Biochemist: The target is a DUF317 domain-containing protein: MRKKQWQGWGAGEQPEQHYLIAPRALAGGGDIRHVSEFLRASGWRDKTRKGGPLVMESPDRAVRVSYDPHALPGGWTVRGGARGDQSAWWAVLGRQTPVEIVAGLTDALTRPRSAHAPNVWAPLEEEHWSTRFEGRNYTATSPDESTWVHFRQHEDGRALWWSGARDEHGNGWTAQFAPSTPMHLVQAFSAALASAEPVMRPRGRVPRSGQIRTTSVSVLPSQLSAWQHARIAAARAATWARNWSADRPRTTPHPHTRAPAGGARARR

The starting minibinder is: SRKEEEDLFFDIAEEIMESEYYPEFLSVVLDYNEDQEEILERYVRLLSDSTGVSEERIRLFARLYRKLYLGR

Predicted complex (target, then binder):
Amino acid sequence: MRKKQWQGWGAGEQPEQHYLIAPRALAGGGDIRHVSEFLRASGWRDKTRKGGPLVMESPDRAVRVSYDPHALPGGWTVRGGARGDQSAWWAVLGRQTPVEIVAGLTDALTRPRSAHAPNVWAPLEEEHWSTRFEGRNYTATSPDESTWVHFRQHEDGRALWWSGARDEHGNGWTAQFAPSTPMHLVQAFSAALASAEPVMRPRGRVPRSGQIRTTSVSVLPSQLSAWQHARIAAARAATWARNWSADRPRTTPHPHTRAPAGGARARR
Amino acid sequence: SRKEEEDLFFDIAEEIMESEYYPEFLSVVLDYNEDQEEILERYVRLLSDSTGVSEERIRLFARLYRKLYLGR
Repeated sequence: MRKKQWQGWGAGEQPEQHYLIAPRALAGGGDIRHVSEFLRASGWRDKTRKGGPLVMESPDRAVRVSYDPHALPGGWTVRGGARGDQSAWWAVLGRQTPVEIVAGLTDALTRPRSAHAPNVWAPLEEEHWSTRFEGRNYTATSPDESTWVHFRQHEDGRALWWSGARDEHGNGWTAQFAPSTPMHLVQAFSAALASAEPVMRPRGRVPRSGQIRTTSVSVLPSQLSAWQHARIAAARAATWARNWSADRPRTTPHPHTRAPAGGARARR
Repeated sequence: SRKEEEDLFFDIAEEIMESEYYPEFLSVVLDYNEDQEEILERYVRLLSDSTGVSEERIRLFARLYRKLYLGR
């Protein structure tokens, strides 16, 4: 039974001071629920033990995302199991990596891989990052020189990807990707890193750096809720579309790729 | 100089990053406190055994990482 019910006159919501921050790489970590709630809405399992770090596991159990604010440098750890032709892989991102940049990577874990070949450099070049390619080392540096992406070609042809940002006070983060990391995930990270769209932080959570630009905004709590709900709805819609397509993989997690037994010793 | 230390850091990273123990070494054992010193040394040995890189060189990597990128 539905009844017409006056919701009552609540106190009008009050605006809250927030700041739009650019470049996003220097905005600080932010709220981890930006990642964890998206994964949960995408059907990921919350495996967090009481008092422990956040742990999220993909529906097929192939990928695990965790967050531990006390670990260094890896506030975030992402582990992918071996599967078919894909070797086991990992990514580690520091505690201060903005969640919107982490989400570039973690949102991509919930979507089908694009048919297009990944290009990690294209988003950076579109935002006028300078590039320097010397031998096996490829580096892109942000216009203010605070942020970088580094590629070093391994001798066996596999990629090593590093990234990081550091402000004039030494505050920042690093990120590393295993050589076997699917390239489309590194590209998704790069696109989120390079994005000119500012990120928002509440009053009291804005880094003290002369390298950032801030724009003051007054935001209603209902606006914040609406934006969060829109992000959650997008995750649910994508999950529904995958399930409707009917042919979800019915795989058990593959064994991890075995470590090289007594592998070749590097002389340096 | 900082450039020389960065080059050395990346060289050692390339030597050890293929070990299955490398992500754990980075994620949980680089935070220096007395409760984690045994765990750090355990992973130093595991990395050394799996890669052939000396334990001393792996400890140097950890010190460089903290100095160059963690502000310690």

Structural biologist: Every structure and binding outcome here comes from computation, not measurement.

Biochemist: The first round makes Glu24Leu and Asp31Glu in the binder's second helix. What do the old residues touch, and is the variant predicted to be better, worse or tied?

Structural biologist: The starting design has no reliable placement on the target, so I can't assign them partners. The prediction is a tie. Removing the charge at 24 while lengthening the acid at 31 leaves the placement unresolved, and the starting design remains the reference.

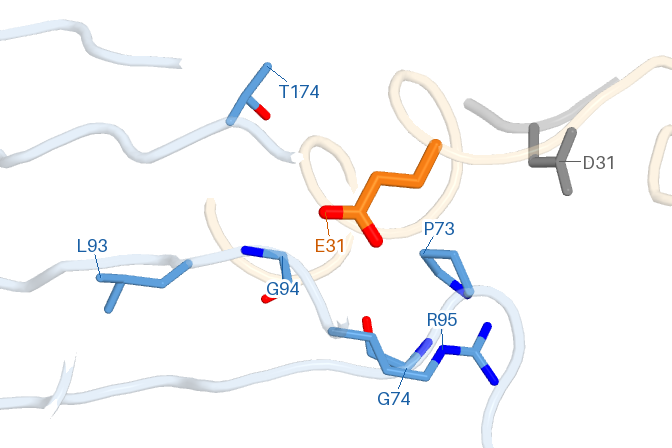
Asp31Glu near target Pro73, Gly94 and Arg95, with the old binder laid onto the new pose, the old side chain gray, the new one orange and target residues blue. Here and below, any dashes link polar atoms that lie close in one sampled model; the discussion ignores those that don't recur across predictions.

Biochemist: Leu26Tyr puts an aromatic ring and a hydroxyl on the same helix. How does that change predicted binding?

Structural biologist: Leu26 has no known partner at this stage. The edit leaves predicted binding as is. The tyrosine variant doesn't settle on the target either, so I can't judge how the ring fits. We keep leucine.

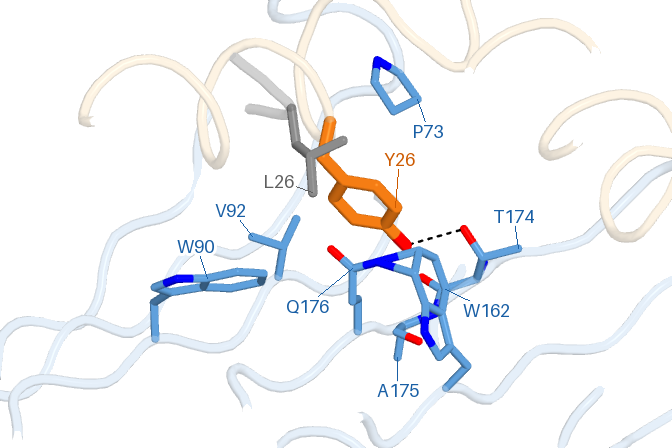
Leu26Tyr with target Trp90, Val92, Trp162 and Gln176.

Biochemist: What does Glu20Asn, in the loop after the binder's first helix, do to the interaction?

Structural biologist: Glu20's surroundings are just as uncertain. Nothing notable happens in the prediction. A shorter, neutral side chain brings no trustworthy contacts, and the reference stays.

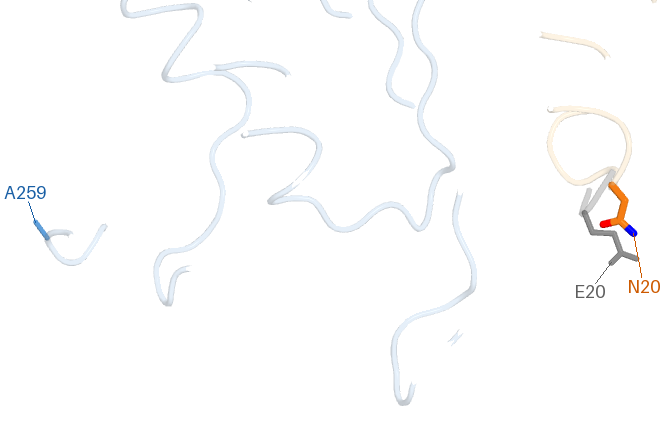
Glu20Asn with target Ala259.

Biochemist: Now Phe10Asp in the first helix, together with Glu20Phe. True or false: these edits would cost the binder some binding?

Structural biologist: Neither old residue can be placed against the target. True, predicted binding is lost, so both edits are dropped. The variant has no dependable pose to explain why. Exchanging a hydrophobic ring for a charge on the helix could hurt, as could exposing a ring on the loop, and this round can't separate them.

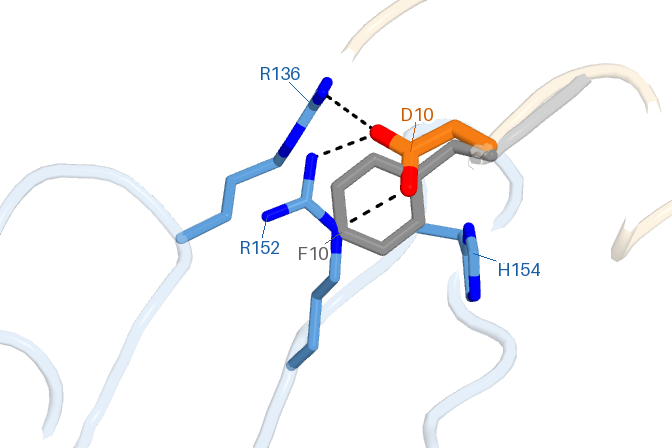
Phe10Asp near target Arg136, Arg152 and His154, with the old binder laid onto the new pose.

Biochemist: Take Ser27Val in the second helix with Arg57Ala in the fourth. Better, worse or tied?

Structural biologist: I have no firm contacts for Ser27 or Arg57. It's a predicted tie. Adding a branched hydrophobic group and removing a positive charge leaves the binding mode undefined, and neither edit is kept.

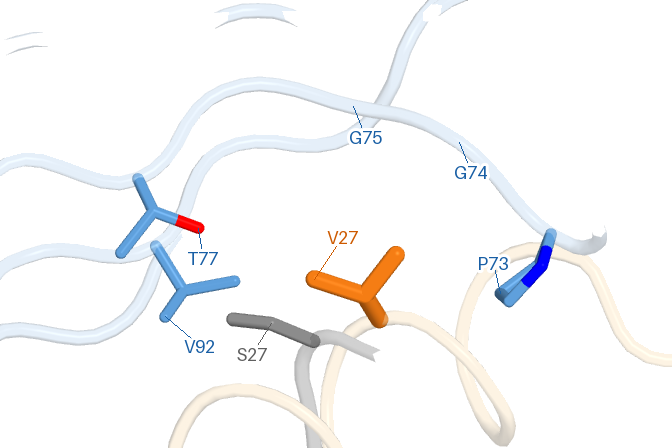
Ser27Val with target Pro73, Gly74, Thr77 and Val92.

Biochemist: Tyr69Phe removes a hydroxyl near the end of the binder's fourth helix. What's the effect on binding?

Structural biologist: What Tyr69 touches is unresolved. Predicted binding is about the same, and the reference stands. The variant's position is also uncertain, so this says little about the hydroxyl's value in a formed interface.

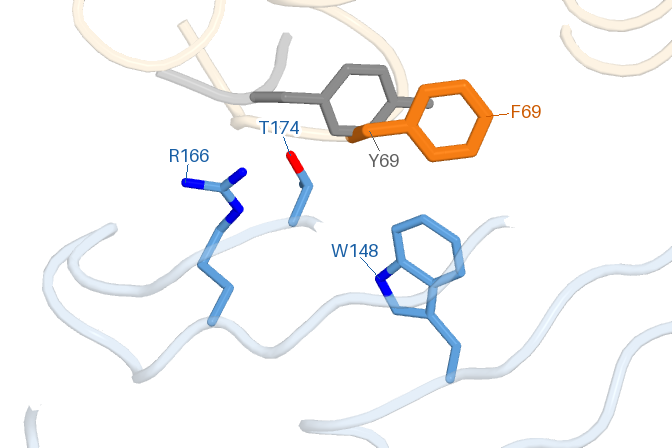
Tyr69Phe with target Trp148, Arg166 and Thr174.

Biochemist: Back at binder position 26, what does Leu26Phe do to the interaction?

Structural biologist: Leu26 still has no assignable partner. The modelled interaction hardly changes. Like tyrosine, phenylalanine fails to establish a clear pose, so an aromatic ring here seems insufficient to anchor this design. Leucine stays.

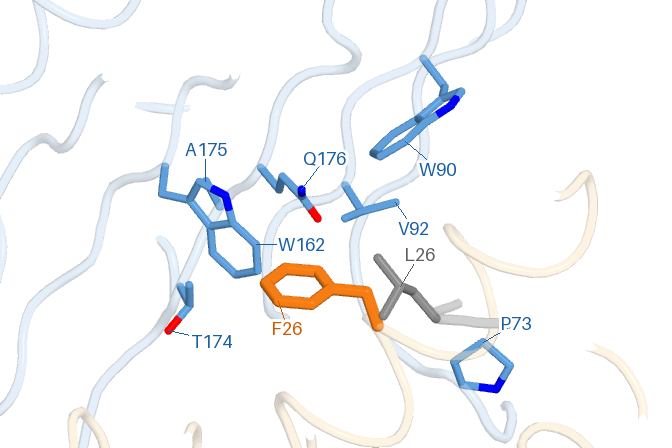
Leu26Phe with target Trp90, Val92, Trp162 and Gln176.

Biochemist: Glu24Asp shortens an acid on the second helix by one methylene. True or false: that would cost some binding?

Structural biologist: Glu24 has no reliable contacts to go on. False; the binder gains predicted binding, and this becomes the reference. It now takes a defined position, with Asp24 forming a salt bridge to target Arg79. Glutamate carries the same charge, so I infer that geometry matters: the shorter, less flexible aspartate may present its carboxylate in a better place. Leucine, tried earlier, has no charge to offer the arginine.

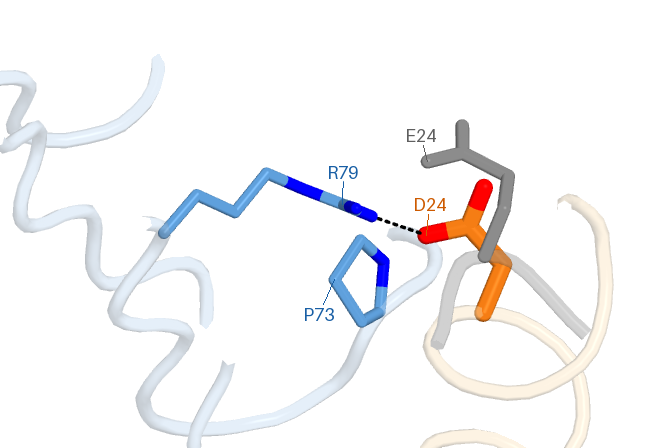
Glu24Asp with target Pro73 and Arg79.

Biochemist: Next is Glu14Met in the first helix. What does the glutamate touch, and is the variant better, worse or tied?

Structural biologist: Glu14 forms salt bridges with target Arg136 and Arg152 and rests against His154. The variant is predicted to be far better and becomes the reference. Met14 lies against target Arg158 and Ala159, with a backbone hydrogen bond to Arg158.

Contacts shift around it too. Binder Phe10 leaves target Leu160 and picks up Gln153 and His154, and binder Tyr65 gains a hydrogen bond to target Gln176. The salt bridges from binder Asp11 to Arg152 and binder Glu18 to Arg158 disappear. My reading is that a hydrophobic side chain lets the helix seat more snugly. Arginine offers a hydrocarbon stem as well as a charge, and burying that surface may be worth more than ion pairs that compete with water.

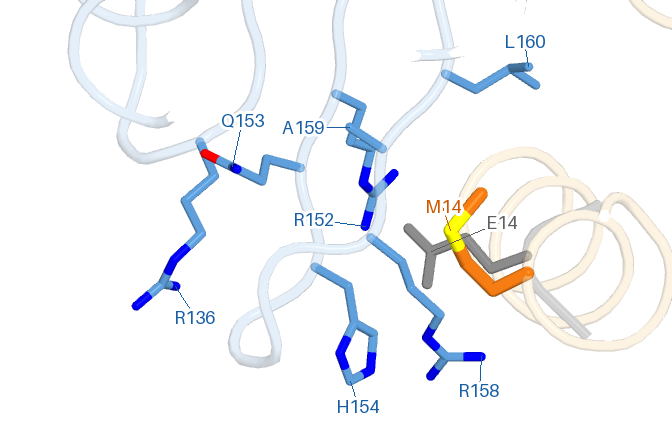
Glu14Met with target Arg136, Arg152, His154, Arg158 and Ala159.

Biochemist: How do Phe10His in the first helix and Tyr43Gln in the third change binding?

Structural biologist: Phe10 sits against target Arg152, Gln153, His154 and Trp162, while Tyr43 makes no persistent contact with the target. The pair erodes predicted binding severely, and we discard it. His10 retains only Arg152. Binder Gln36 loses target Leu72, and binder Tyr65 moves from Gln176 to Trp162.

The smaller, more polar histidine probably covers this patch poorly, which would fit the earlier setback involving Phe10Asp. But Phe10 changes alongside another residue both times. Gln43 doesn't engage the target either, yet losing the tyrosine could disturb the binder's own fold.

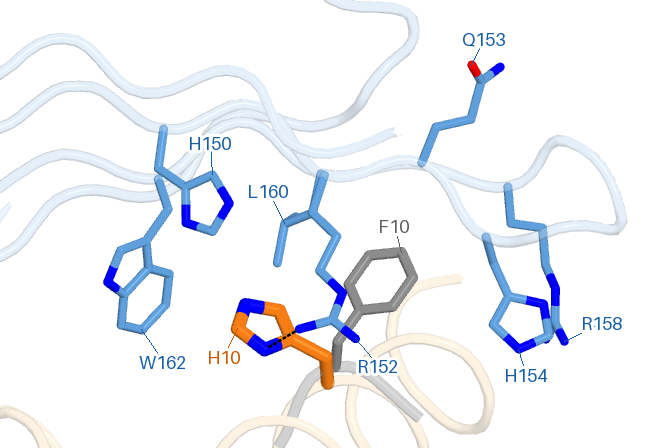
Phe10His with target Arg152, Gln153, His154 and Trp162.

Biochemist: What does Met14Leu do to the interaction?

Structural biologist: Met14 leans on target Arg158 and Ala159 and makes that backbone hydrogen bond to Arg158. The predicted interaction holds, so methionine stays in the reference. Leu14 preserves those contacts and also reaches His154. Elsewhere, binder Asp31 meets target Arg95, and Tyr65 loses its hydrogen bond to Gln176. The site appears to want a hydrophobic side chain of about this size, with no special need for sulfur.

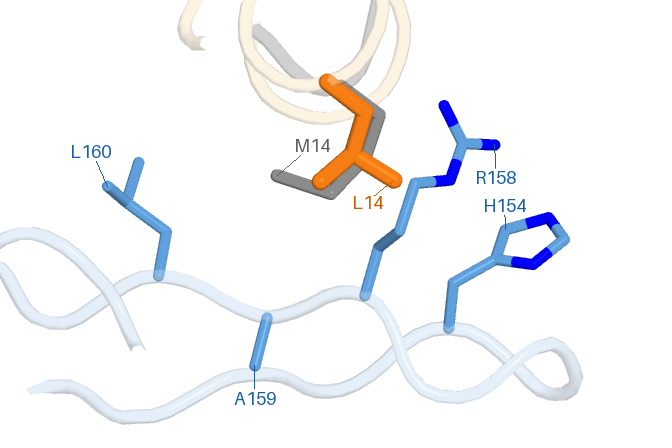
Met14Leu with target His154, Arg158, Ala159 and Leu160.

Biochemist: Ser27Ala and Leu30Met come together on the second helix. True or false: they would cost some binding?

Structural biologist: Ser27 rests on target Pro73, and Leu30 only grazes target Val92, Leu93, Gly94 and Thr174. False; predicted binding improves, and both edits enter the reference. Ala27 keeps the Pro73 contact, while Met30 settles against Val92, Thr174 and Ala175. Binder Tyr65's hydrogen bond to Gln176 is lost, so it looks dispensable.

Methionine's longer, unbranched chain may fill space that leucine leaves open. Alanine favors a helix and suits proline's nonpolar ring. Valine at 27 brought no gain, though that design had no settled pose. Neither edit is tested alone, so the credit belongs to the pair.

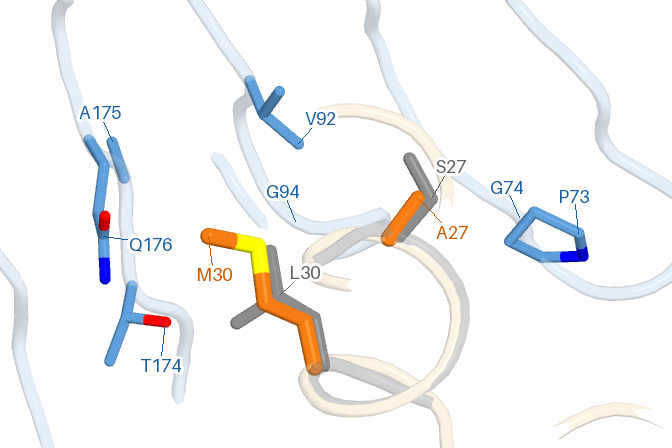
Leu30Met and Ser27Ala with target Pro73, Val92, Thr174 and Ala175.

Biochemist: Asp7Pro puts a proline into the first helix. Better, worse or tied?

Structural biologist: Asp7 forms a salt bridge with target Arg152. The prediction is a tie, and aspartate stays. Pro7 merely brushes Arg152, while binder Gln36 gains contact with target Ala71 and binder Tyr69 gains a hydrogen bond to Trp162. Either the salt bridge contributes little or those gains offset it. Proline usually disrupts a helix, and the contacts don't explain why it is tolerated here.

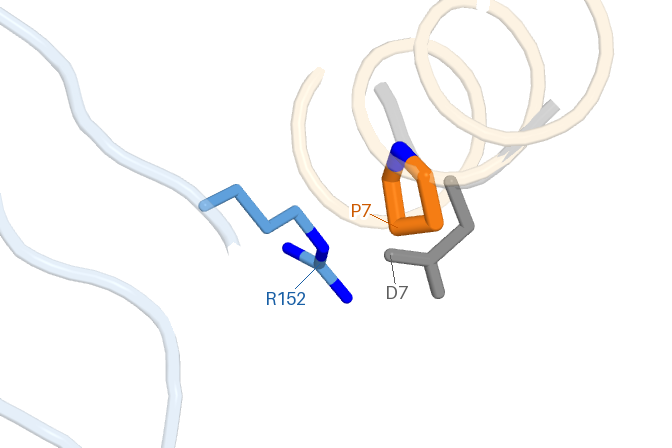
Asp7Pro with target Arg152.

Biochemist: Now Val28Phe in the second helix, combined with Tyr69Phe. How does binding change?

Structural biologist: Val28 touches target Pro73. Tyr69 lies against target Trp148 and Trp162, with a backbone hydrogen bond to Arg166. These edits weaken predicted binding, so neither is kept. Phe28 contacts Leu72 instead of Pro73. Phe69 keeps the tryptophans but loses the Arg166 bond, and binder Leu70 loses target Thr174.

The bulkier ring at 28 may displace the binder, or removing the hydroxyl may let the fourth helix shift. Tyr69Phe tied on its own, but before there was a defined interface, so I can't pin the loss on Phe28.

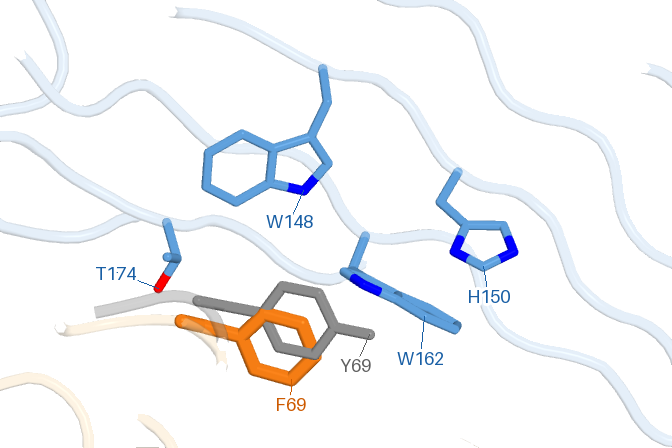
Tyr69Phe with target Trp148, His150, Trp162 and Thr174.

Biochemist: What does Gln36Glu, in the loop after the binder's second helix, do to the interaction?

Structural biologist: Gln36 rests against target Leu72. The modelled interaction is essentially unchanged, and glutamine stays. Glu36 makes the same contact, presumably because the two side chains are so similar in shape, and the added charge finds no partner.

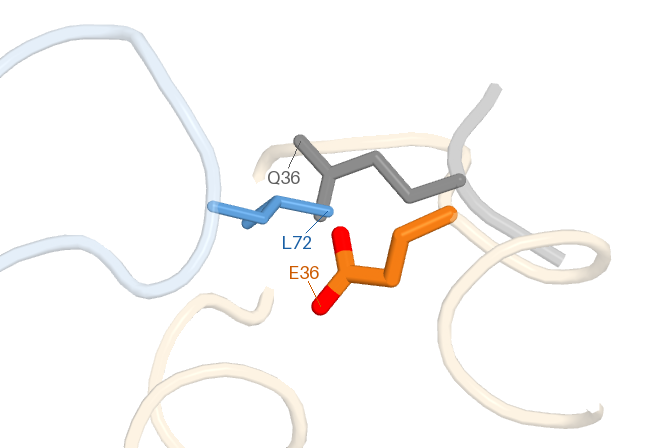
Gln36Glu with target Leu72.

Biochemist: Which design is best overall?

Structural biologist: The reference carrying Glu14Met, Glu24Asp, Ser27Ala and Leu30Met. Its predicted binding is far better than the starting design's, and its interface is modelled with confidence.

Its sequence is: SRKEEEDLFFDIAMEIMESEYYPDFLAVVMDYNEDQEEILERYVRLLSDSTGVSEERIRLFARLYRKLYLGR

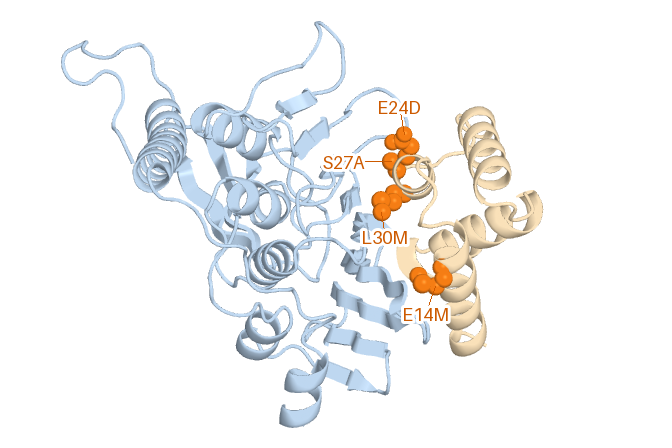
The final complex, with the target pale blue, the binder pale orange and side chains that differ from the start as orange spheres.

Biochemist: So what does this target want from a binder?

Structural biologist: The predictions favor broad hydrophobic coverage with a well-placed acid. On the binder's first helix, they favor methionine or leucine at 14, against target His154, Arg158 and Ala159. Phe10 covers target Arg152 through His154 and joins binder Phe9 on Trp162. Binder Met17, in the following loop, extends that patch to target Pro179.

On the second helix, they favor a short acid at 24 for target Arg79, and the pairing of alanine at 27 against Pro73 with methionine at 30 against Val92, Thr174 and Ala175. Binder Tyr22, Pro23 and Leu26 cover target Trp90, while binder Asp31, Gln36 and Ile39 meet target Leu72. On the fourth helix, Tyr69 lays its ring against target Trp148 and Trp162, and both it and Leu70 make backbone hydrogen bonds to Arg166. Many of these contacts are modelled but never tested individually. Positions 7 and 36 appear more forgiving.

The predictions argue against glutamate at 14 or 24, even with target arginines nearby. They also counsel against a polar replacement for Phe10, or a bulky ring at 28 combined with losing Tyr69's hydroxyl, though both warnings rest on paired edits.